# Side-chain substitutions in a minibinder against a Paenibacillus Fur family regulator

The starting design is a helical minibinder of 63 residues that rests its second and third helices against a Fur family transcriptional regulator from Paenibacillus. Every structure and effect described here comes from computational prediction, and none is measured.

Target sequence: MDQISNISQLFAAQKYKLTPQREAIVNILLDNEKDHLSVEEVYMLVKNSYPHLGLATVYRTLELLCELHIVEKMNFGDGVARYDLRGNDHSHMHHHLICSVCGRLEEIKDDWLVELEKRVEREYGFNVTDHRLDFKGTYDTCKRTGCKKEKANKAVS

Starting design: MTAEELFAMVRRMNPGEFQRFMFRLLPEGMREGERRGIPPDEAERMLNRLFEILLEVWLNRAQ

Modelled complex:
């Protein structure tokens, strides 16, 4: 059974329908699983295929997907909520660098916590099913060249 | 609040402020539509137009 069929069943179980508009939004998330898309980014991508789909509809659909536990809302240091499909058993491996000045987000592709995880399981008799580790800091290039505060137009909090 | 005042306020928002404002505006707009007797589908279409305008204003804020 493919992921769309599974999601459609989750919608139906809560008396919602996976409409073509909602499906288009889900497909954007499926096609960009390794990206952490904001609402605006989802909108810009879905517009390429569904130019009539409105921004408020994207906002409402992402909220609904979160309510149904199909999508996870993540807040990084830039203050912008981003959305990933909850899907599989691999959410444990995503670690992020978050620049505290410019908000640049980078995914660390390696799982540096494998040995720590094994130690936790061994020492506590605990089955680790998930973890998350984010690092907040500043890129060296931001320190040397001045961070992107001009780009953020003094509105950086 | 006039439209010009709203646009000026939006132009000053950083990305997080803009997103939070839009998330707050959505249910407020739907409730206002309900109070005016506007069907939910029509209210959503009106909000979609407003959101597109606000996004354009915000994207062009550096101009």
């Amino acid at each position: 059974m493919d992921q769309i069929s599974n999601i459609s069943q989750l919608f139906a179980a809560q008396k919602y329908k996976l409409t073509p508009q909602r499906e288009a939004i889900v497909n954007i998330l499926l096609d960009n699983e390794k990206d952490h898309l904001s609402v605006e980014e989802v909108y810009m991508l879905v517009k390429n295929s569904y130019p009539h789909l409105g921004l408020a509809t994207v906002y409402r659909t992402l909220e609904l997907l979160c309510e149904l536990h199909i999508v996870e809302k993540m807040n990084f240091g830039d203050g912008v909520a981003r959305y990933d499909l909850r899907g599989n058993d691999h959410s444990h491996m995503h670690h992020h660098l978050i620049c505290s000045v410019c908000g640049r987000l980078e995914e660390i592709k390696d799982d540096w916590l494998v040995e720590l995880e094994k130690r936790v399981e061994r020492e506590y008799g605990f089955n680790v099913t998930d973890h998350r580790l984010d690092f907040k800091g500043t890129y060296d290039t931001c320190k040397r060249t001045g961070c992107k505060k001009e780009k953020a137009n003094k509105a950086v909090s | 609040m006039t439209a010009e005042e709203l646009f000026a306020m939006v132009r000053r928002m950083n990305p997080g402020e803009f997103q939070r404002f839009m998330f707050r505006l959505l249910p407020e707009g739907m409730r206002e539509g309900e109070r005016r007797g506007i069907p939910p589908d029509e209210a959503e279409r009106m909000l979609n137009r407003l959101f597109e305008i606000l996004l354009e204003v915000w994207l062009n804020r550096a101009q």

On binder helix 2, Met22, Phe23 and Leu26 gather around target Tyr59, while Gln19 reaches the target loop at Val80 and Ala81. On helix 3, Glu44 pairs with target Arg60, Asn48 hydrogen bonds to the target backbone from Leu55 to Thr57, and Phe51 covers the adjoining nonpolar patch. Farther along, the binder's own Leu55 and Leu59 meet target Tyr43 and Met44, respectively.

## Round 1: F51W

For F51W, predicted binding to the target is much lower. Binder Phe51 lies against target Leu55, Ala56 and Tyr59, whereas the tryptophan variant cannot be placed reliably. The larger indole probably does not fit this patch. The starting design remains the running best.

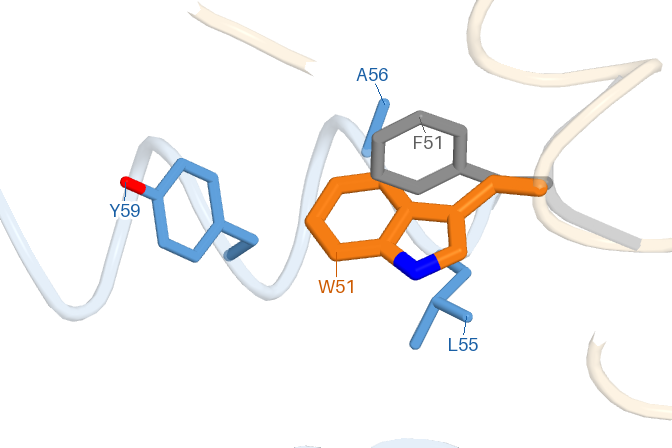
F51W is shown with the old side chain in gray, the new one in orange, and target Leu55, Ala56 and Tyr59 in blue. Throughout, dashed lines are the polar contacts of just the one model drawn; some don't hold up in repeat predictions, and the text doesn't count them.

## Round 2: F23L

The binder bearing F23L is predicted to engage the target more tightly than the running best does. On helix 2, leucine keeps the ring's contacts with target Tyr59 and Glu63 but gives up Val39, while binder Glu44 gains packing against target Thr57. The smaller side chain may let the helices settle differently. F23L is carried forward.

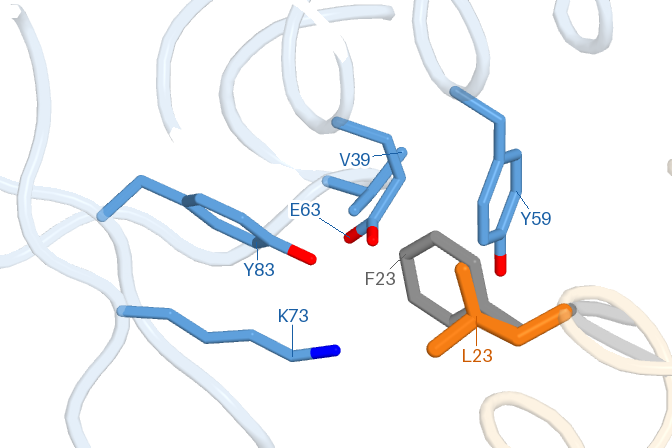
F23L is shown with target Val39, Tyr59, Glu63, Lys73 and Tyr83.

## Round 3: L55F

For the binder carrying L55F, the modelled association is favored over that of the running best. This helix 3 position retains target Tyr43 and Leu55 and now also reaches Glu40. The broader ring plausibly covers this surface better, offsetting lost packing between binder Glu44 and target Arg60. L55F joins F23L in the running best.

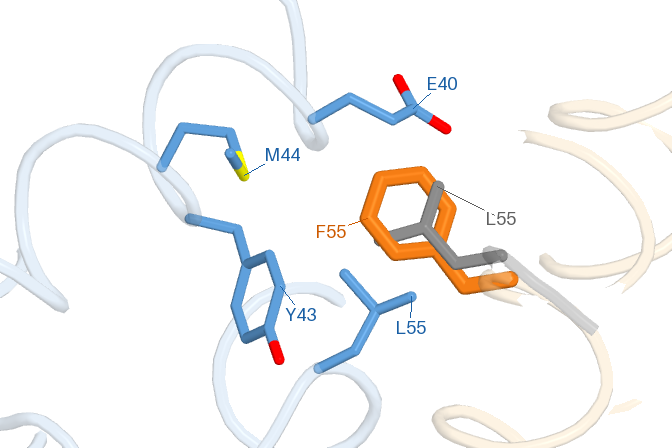
L55F is shown with target Glu40, Tyr43, Met44 and Leu55.

## Round 4: E52D

With E52D, the computed complex seems about as tightly bound. Glu52, on binder helix 3, has no stable partner, whereas the shorter aspartate hydrogen bonds to target Tyr43 and the backbone of target Leu55. These bonds may only repay the cost of stripping water from the carboxylate. The substitution is not kept.

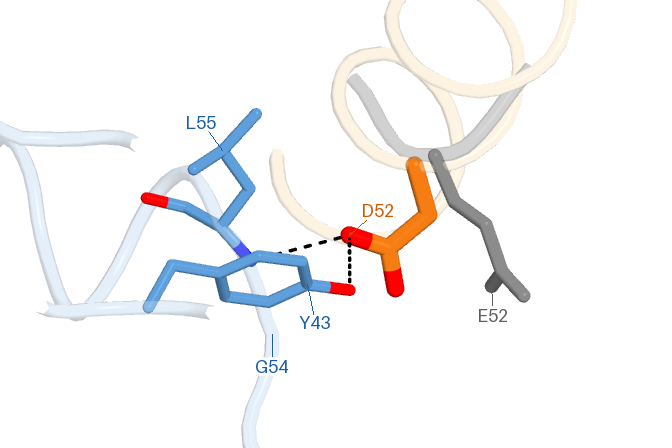
E52D is shown with target Tyr43, Gly54 and Leu55.

## Round 5: L23Q/L26H

For L23Q/L26H, expected binding is far lower. Both helix 2 leucines touch target Tyr59, with Leu23 also meeting target Glu63 and Leu26 target Arg60. Their replacement leaves no dependable binding arrangement. Polar side chains may cover the tyrosine poorly, although neither substitution can be blamed individually. Both leucines stay.

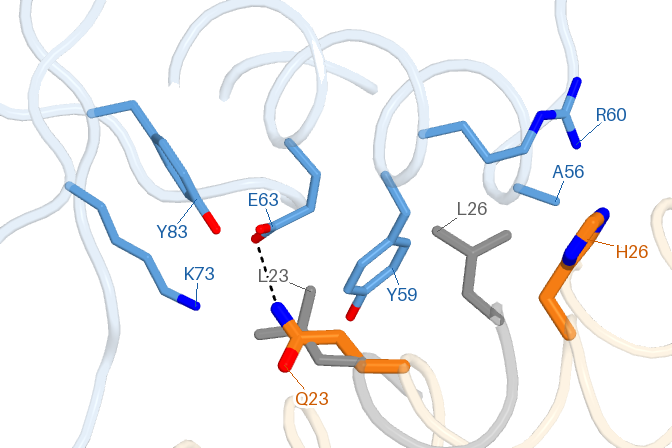
L23Q/L26H is shown with target residues including Tyr59, Arg60 and Glu63.

## Round 6: L23S

The binder bearing L23S is predicted to engage the target about as tightly as the running best does. Serine loses target Glu63 and only grazes Tyr59. Binder Gln19 also leaves that tyrosine, while Glu44 regains packing against target Arg60. Position 23 evidently tolerates a small polar residue, which casts suspicion on L26H in round 5 without isolating it. Leu23 is retained.

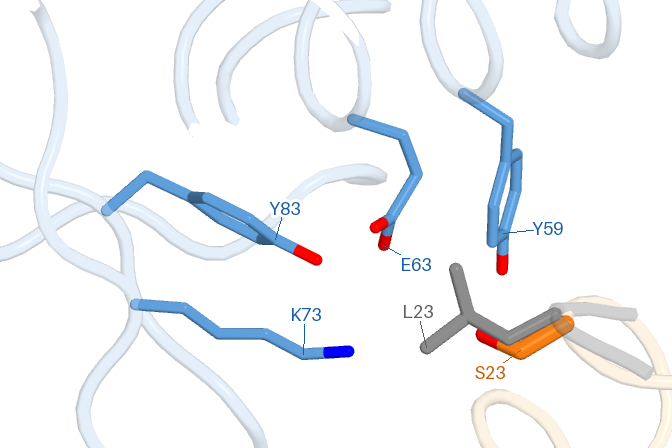
L23S is shown with target Tyr59, Glu63, Lys73 and Tyr83.

## Round 7: F18W/F51M

For the binder carrying F18W/F51M, the computed association is disfavored relative to the running best. On helix 2, Phe18 only brushes the target, whereas tryptophan packs against and hydrogen bonds to target Glu40. Met51 keeps the partners of Phe51. Binder Gln19 trades target Tyr59 for a hydrogen bond to Glu40, and binder Leu23 loses target Glu63. Flexible methionine may fill the patch less well than a ring, but the two effects cannot be separated. Neither substitution is kept.

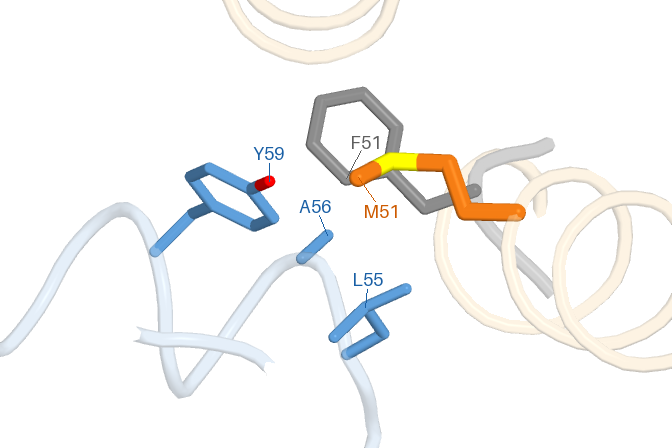
F51M is shown with target Leu55, Ala56 and Tyr59.

## Round 8: P40D/N48Y

With P40D/N48Y, the modelled complex seems far more loosely bound, and its geometry is uncertain. On binder helix 3, Pro40 scarcely reaches target Arg60, but Asn48 sits against target Gly54 and Ala56 and hydrogen bonds to the adjoining backbone and to Thr57. A bulky tyrosine is unlikely to reproduce the bonds of this compact amide, though P40D may also contribute. The pair is discarded.

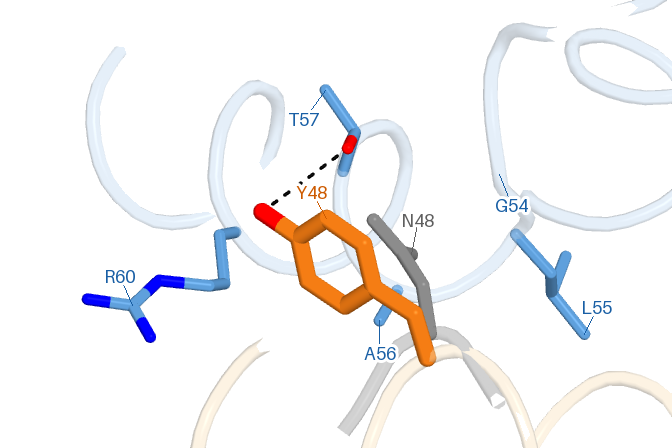
N48Y is shown with target Gly54, Leu55, Ala56, Thr57 and Arg60.

## Round 9: Q19M/N48L

For Q19M/N48L, predicted binding is much lower. Both original amides hydrogen bond to the target backbone, Gln19 at Ala81 and Asn48 from Leu55 to Thr57. The nonpolar replacements cannot supply equivalent bonds, and no convincing placement emerges. This again suggests a need for Asn48, although its loss is again paired with another change. The running best stands.

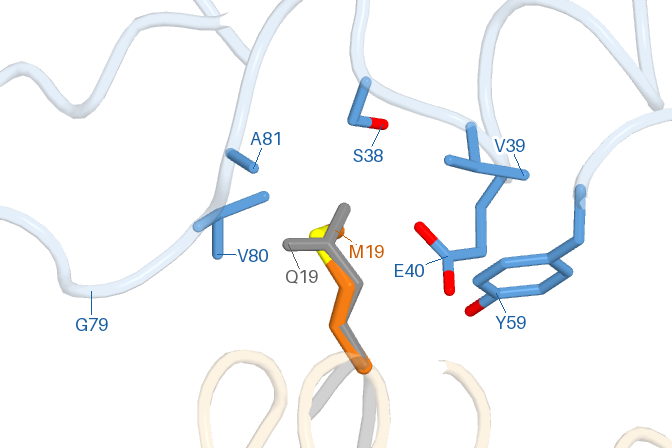
Q19M, with the variant laid onto the earlier design's pose, is shown with target residues including Tyr59, Val80 and Ala81.

## Round 10: L26I/L47F

The binder bearing L26I/L47F is expected to engage the target far less tightly than the running best does. Binder Leu26 rests on target Tyr59 and Arg60, and Leu47 on helix 3 skims target Ala56, but the variant has no reliable docking arrangement. Either isoleucine's branching near the backbone or phenylalanine's bulk could disturb the fit. Neither is adopted.

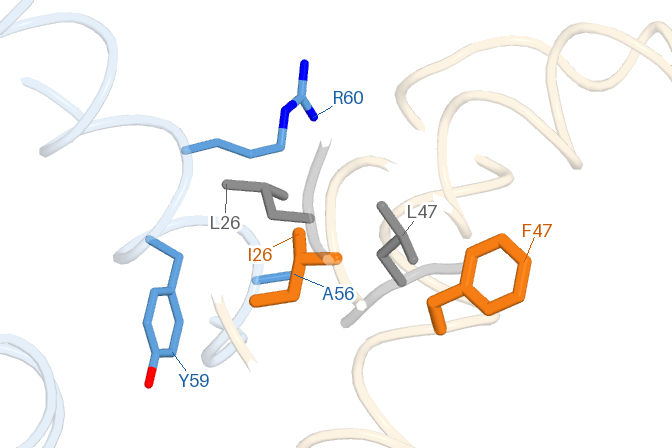
L26I/L47F is shown with target Ala56, Tyr59 and Arg60.

## Round 11: L23F/P27G

For the binder carrying L23F/P27G, the predicted association is favored over that of the running best. Restored Phe23 recovers target Val39, while position 27 makes no lasting target contact before or after. Binder Asp41 gains salt bridges to target Arg22 and Arg60, and binder Glu44 gains one to Arg22, although Gln19 loses target Tyr59.

Removing proline may relax helix 2 and shift the neighboring helix. Since leucine outperforms phenylalanine in round 2, P27G is a plausible contributor, but it is not tested alone. Both substitutions are carried forward alongside L55F.

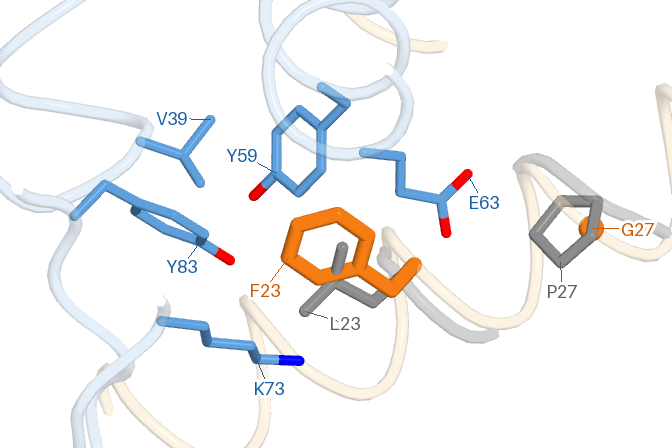
L23F/P27G is shown with target Val39, Tyr59, Glu63, Lys73 and Tyr83.

## Round 12: L26A

With L26A, the computed complex seems much more loosely bound. Alanine loses target Tyr59 and hardly reaches Arg60, and the salt bridges gained in round 11 disappear. Leucine's bulk probably both covers this surface and helps seat the binder. Leu26 stays.

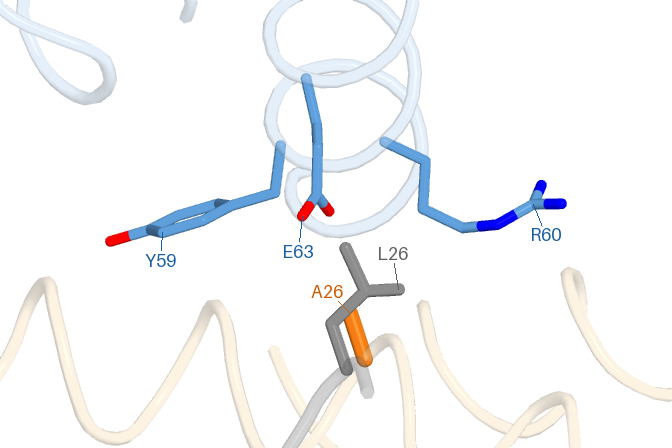
L26A is shown with target Tyr59, Arg60 and Glu63.

## Round 13: F23L/F55M

For F23L/F55M, modelled binding is lower. Binder Leu23 again gives up target Val39. Phe55 by now touches target Glu40, Tyr43, Met44 and Leu55, of which methionine keeps only Glu40 and Leu55. Losing this ring is the likelier cause, given round 2, though F23L may behave differently beside Gly27. Both phenylalanines remain.

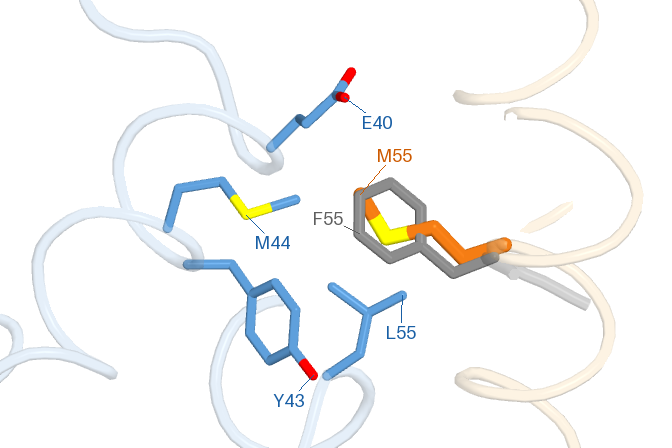
F55M is shown with target Glu40, Tyr43, Met44 and Leu55.

## Round 14: E44R

The binder bearing E44R is predicted to engage the target far less tightly than the running best does. Glu44 forms salt bridges with target Arg22 and Arg60 and hydrogen bonds to Thr57, whereas arginine finds no stable partner. Binder Asp41 also loses its salt bridges, and binder Met30 leaves target Arg60. Repulsion between like charges is a reasonable explanation. Glu44 is retained.

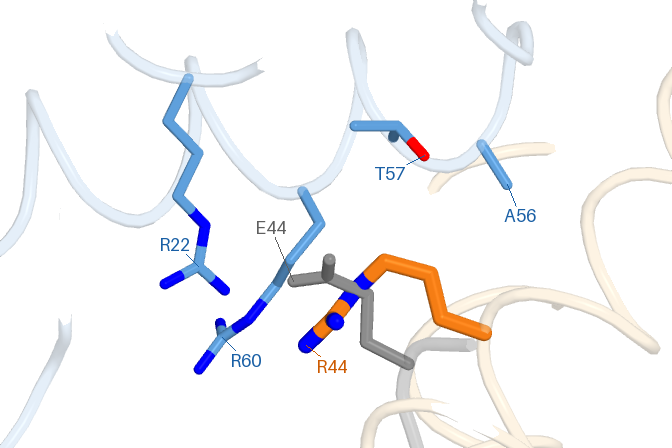
E44R is shown with target Arg22, Ala56, Thr57 and Arg60.

## Round 15: R20K

For the binder carrying R20K, the expected association is roughly on par with the running best. Arg20, on binder helix 2, hydrogen bonds to the backbone of target Gly79. Lysine preserves the charge but loses this loop contact, which therefore appears to contribute little. The running best is unchanged.

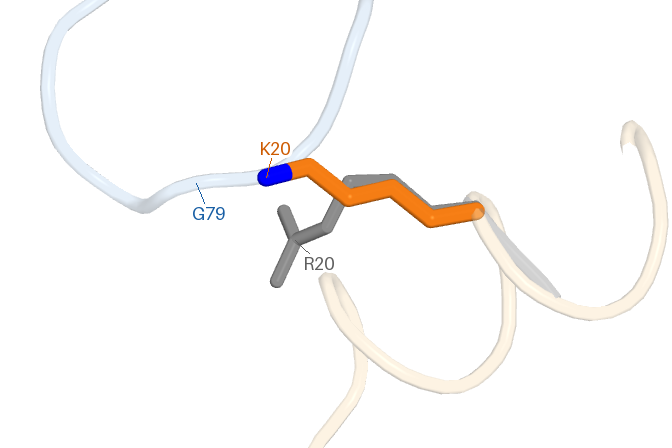
R20K is shown with target Gly79.

## Round 16: D41E

With D41E, the modelled complex seems about as tightly bound. The longer acid on helix 3 loses the salt bridges to target Arg22 and Arg60, and binder Glu44 also parts from Arg22. These bridges thus appear dispensable, so they are unlikely to explain rounds 11 and 12 by themselves. Asp41 stays.

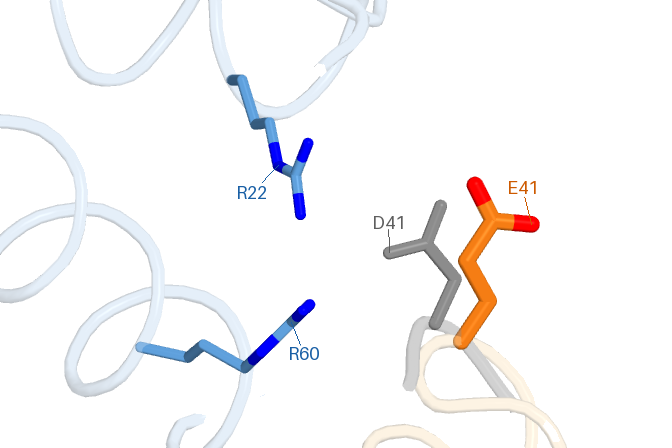
D41E is shown with target Arg22 and Arg60.

## The resulting design and the target's preferences

The overall best design comes from round 11 and differs from the start only by P27G/L55F. It is predicted to bind far better than the starting design, with a confidently modelled interface.

Final design: MTAEELFAMVRRMNPGEFQRFMFRLLGEGMREGERRGIPPDEAERMLNRLFEILFEVWLNRAQ

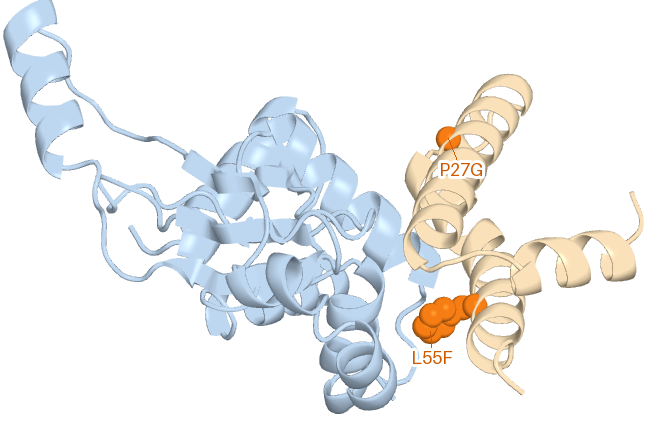
The final complex is shown with the target in pale blue, the binder in pale orange, and the P27G/L55F substitutions as orange spheres.

The predictions favor a closely fitted nonpolar core: binder Leu26 against target Tyr59 and Arg60, Phe51 over target Leu55, Ala56 and Tyr59, and Phe55 beside target Tyr43. Around it, they favor an acid at binder position 44, facing target Arg60 and Thr57. On the evidence of paired substitutions only, they also favor amides that bond to the target backbone at binder positions 48 and perhaps 19, and glycine at 27 together with Phe23.

Binder positions 20, 23, 41 and 52 tolerate the single substitutions tried, and extra peripheral hydrogen bonds need not improve predicted binding. The changes to avoid are tryptophan at 51, alanine at 26, a positive charge at 44 and, less certainly, methionine at 51 or 55 and bulky or nonpolar replacements for Asn48.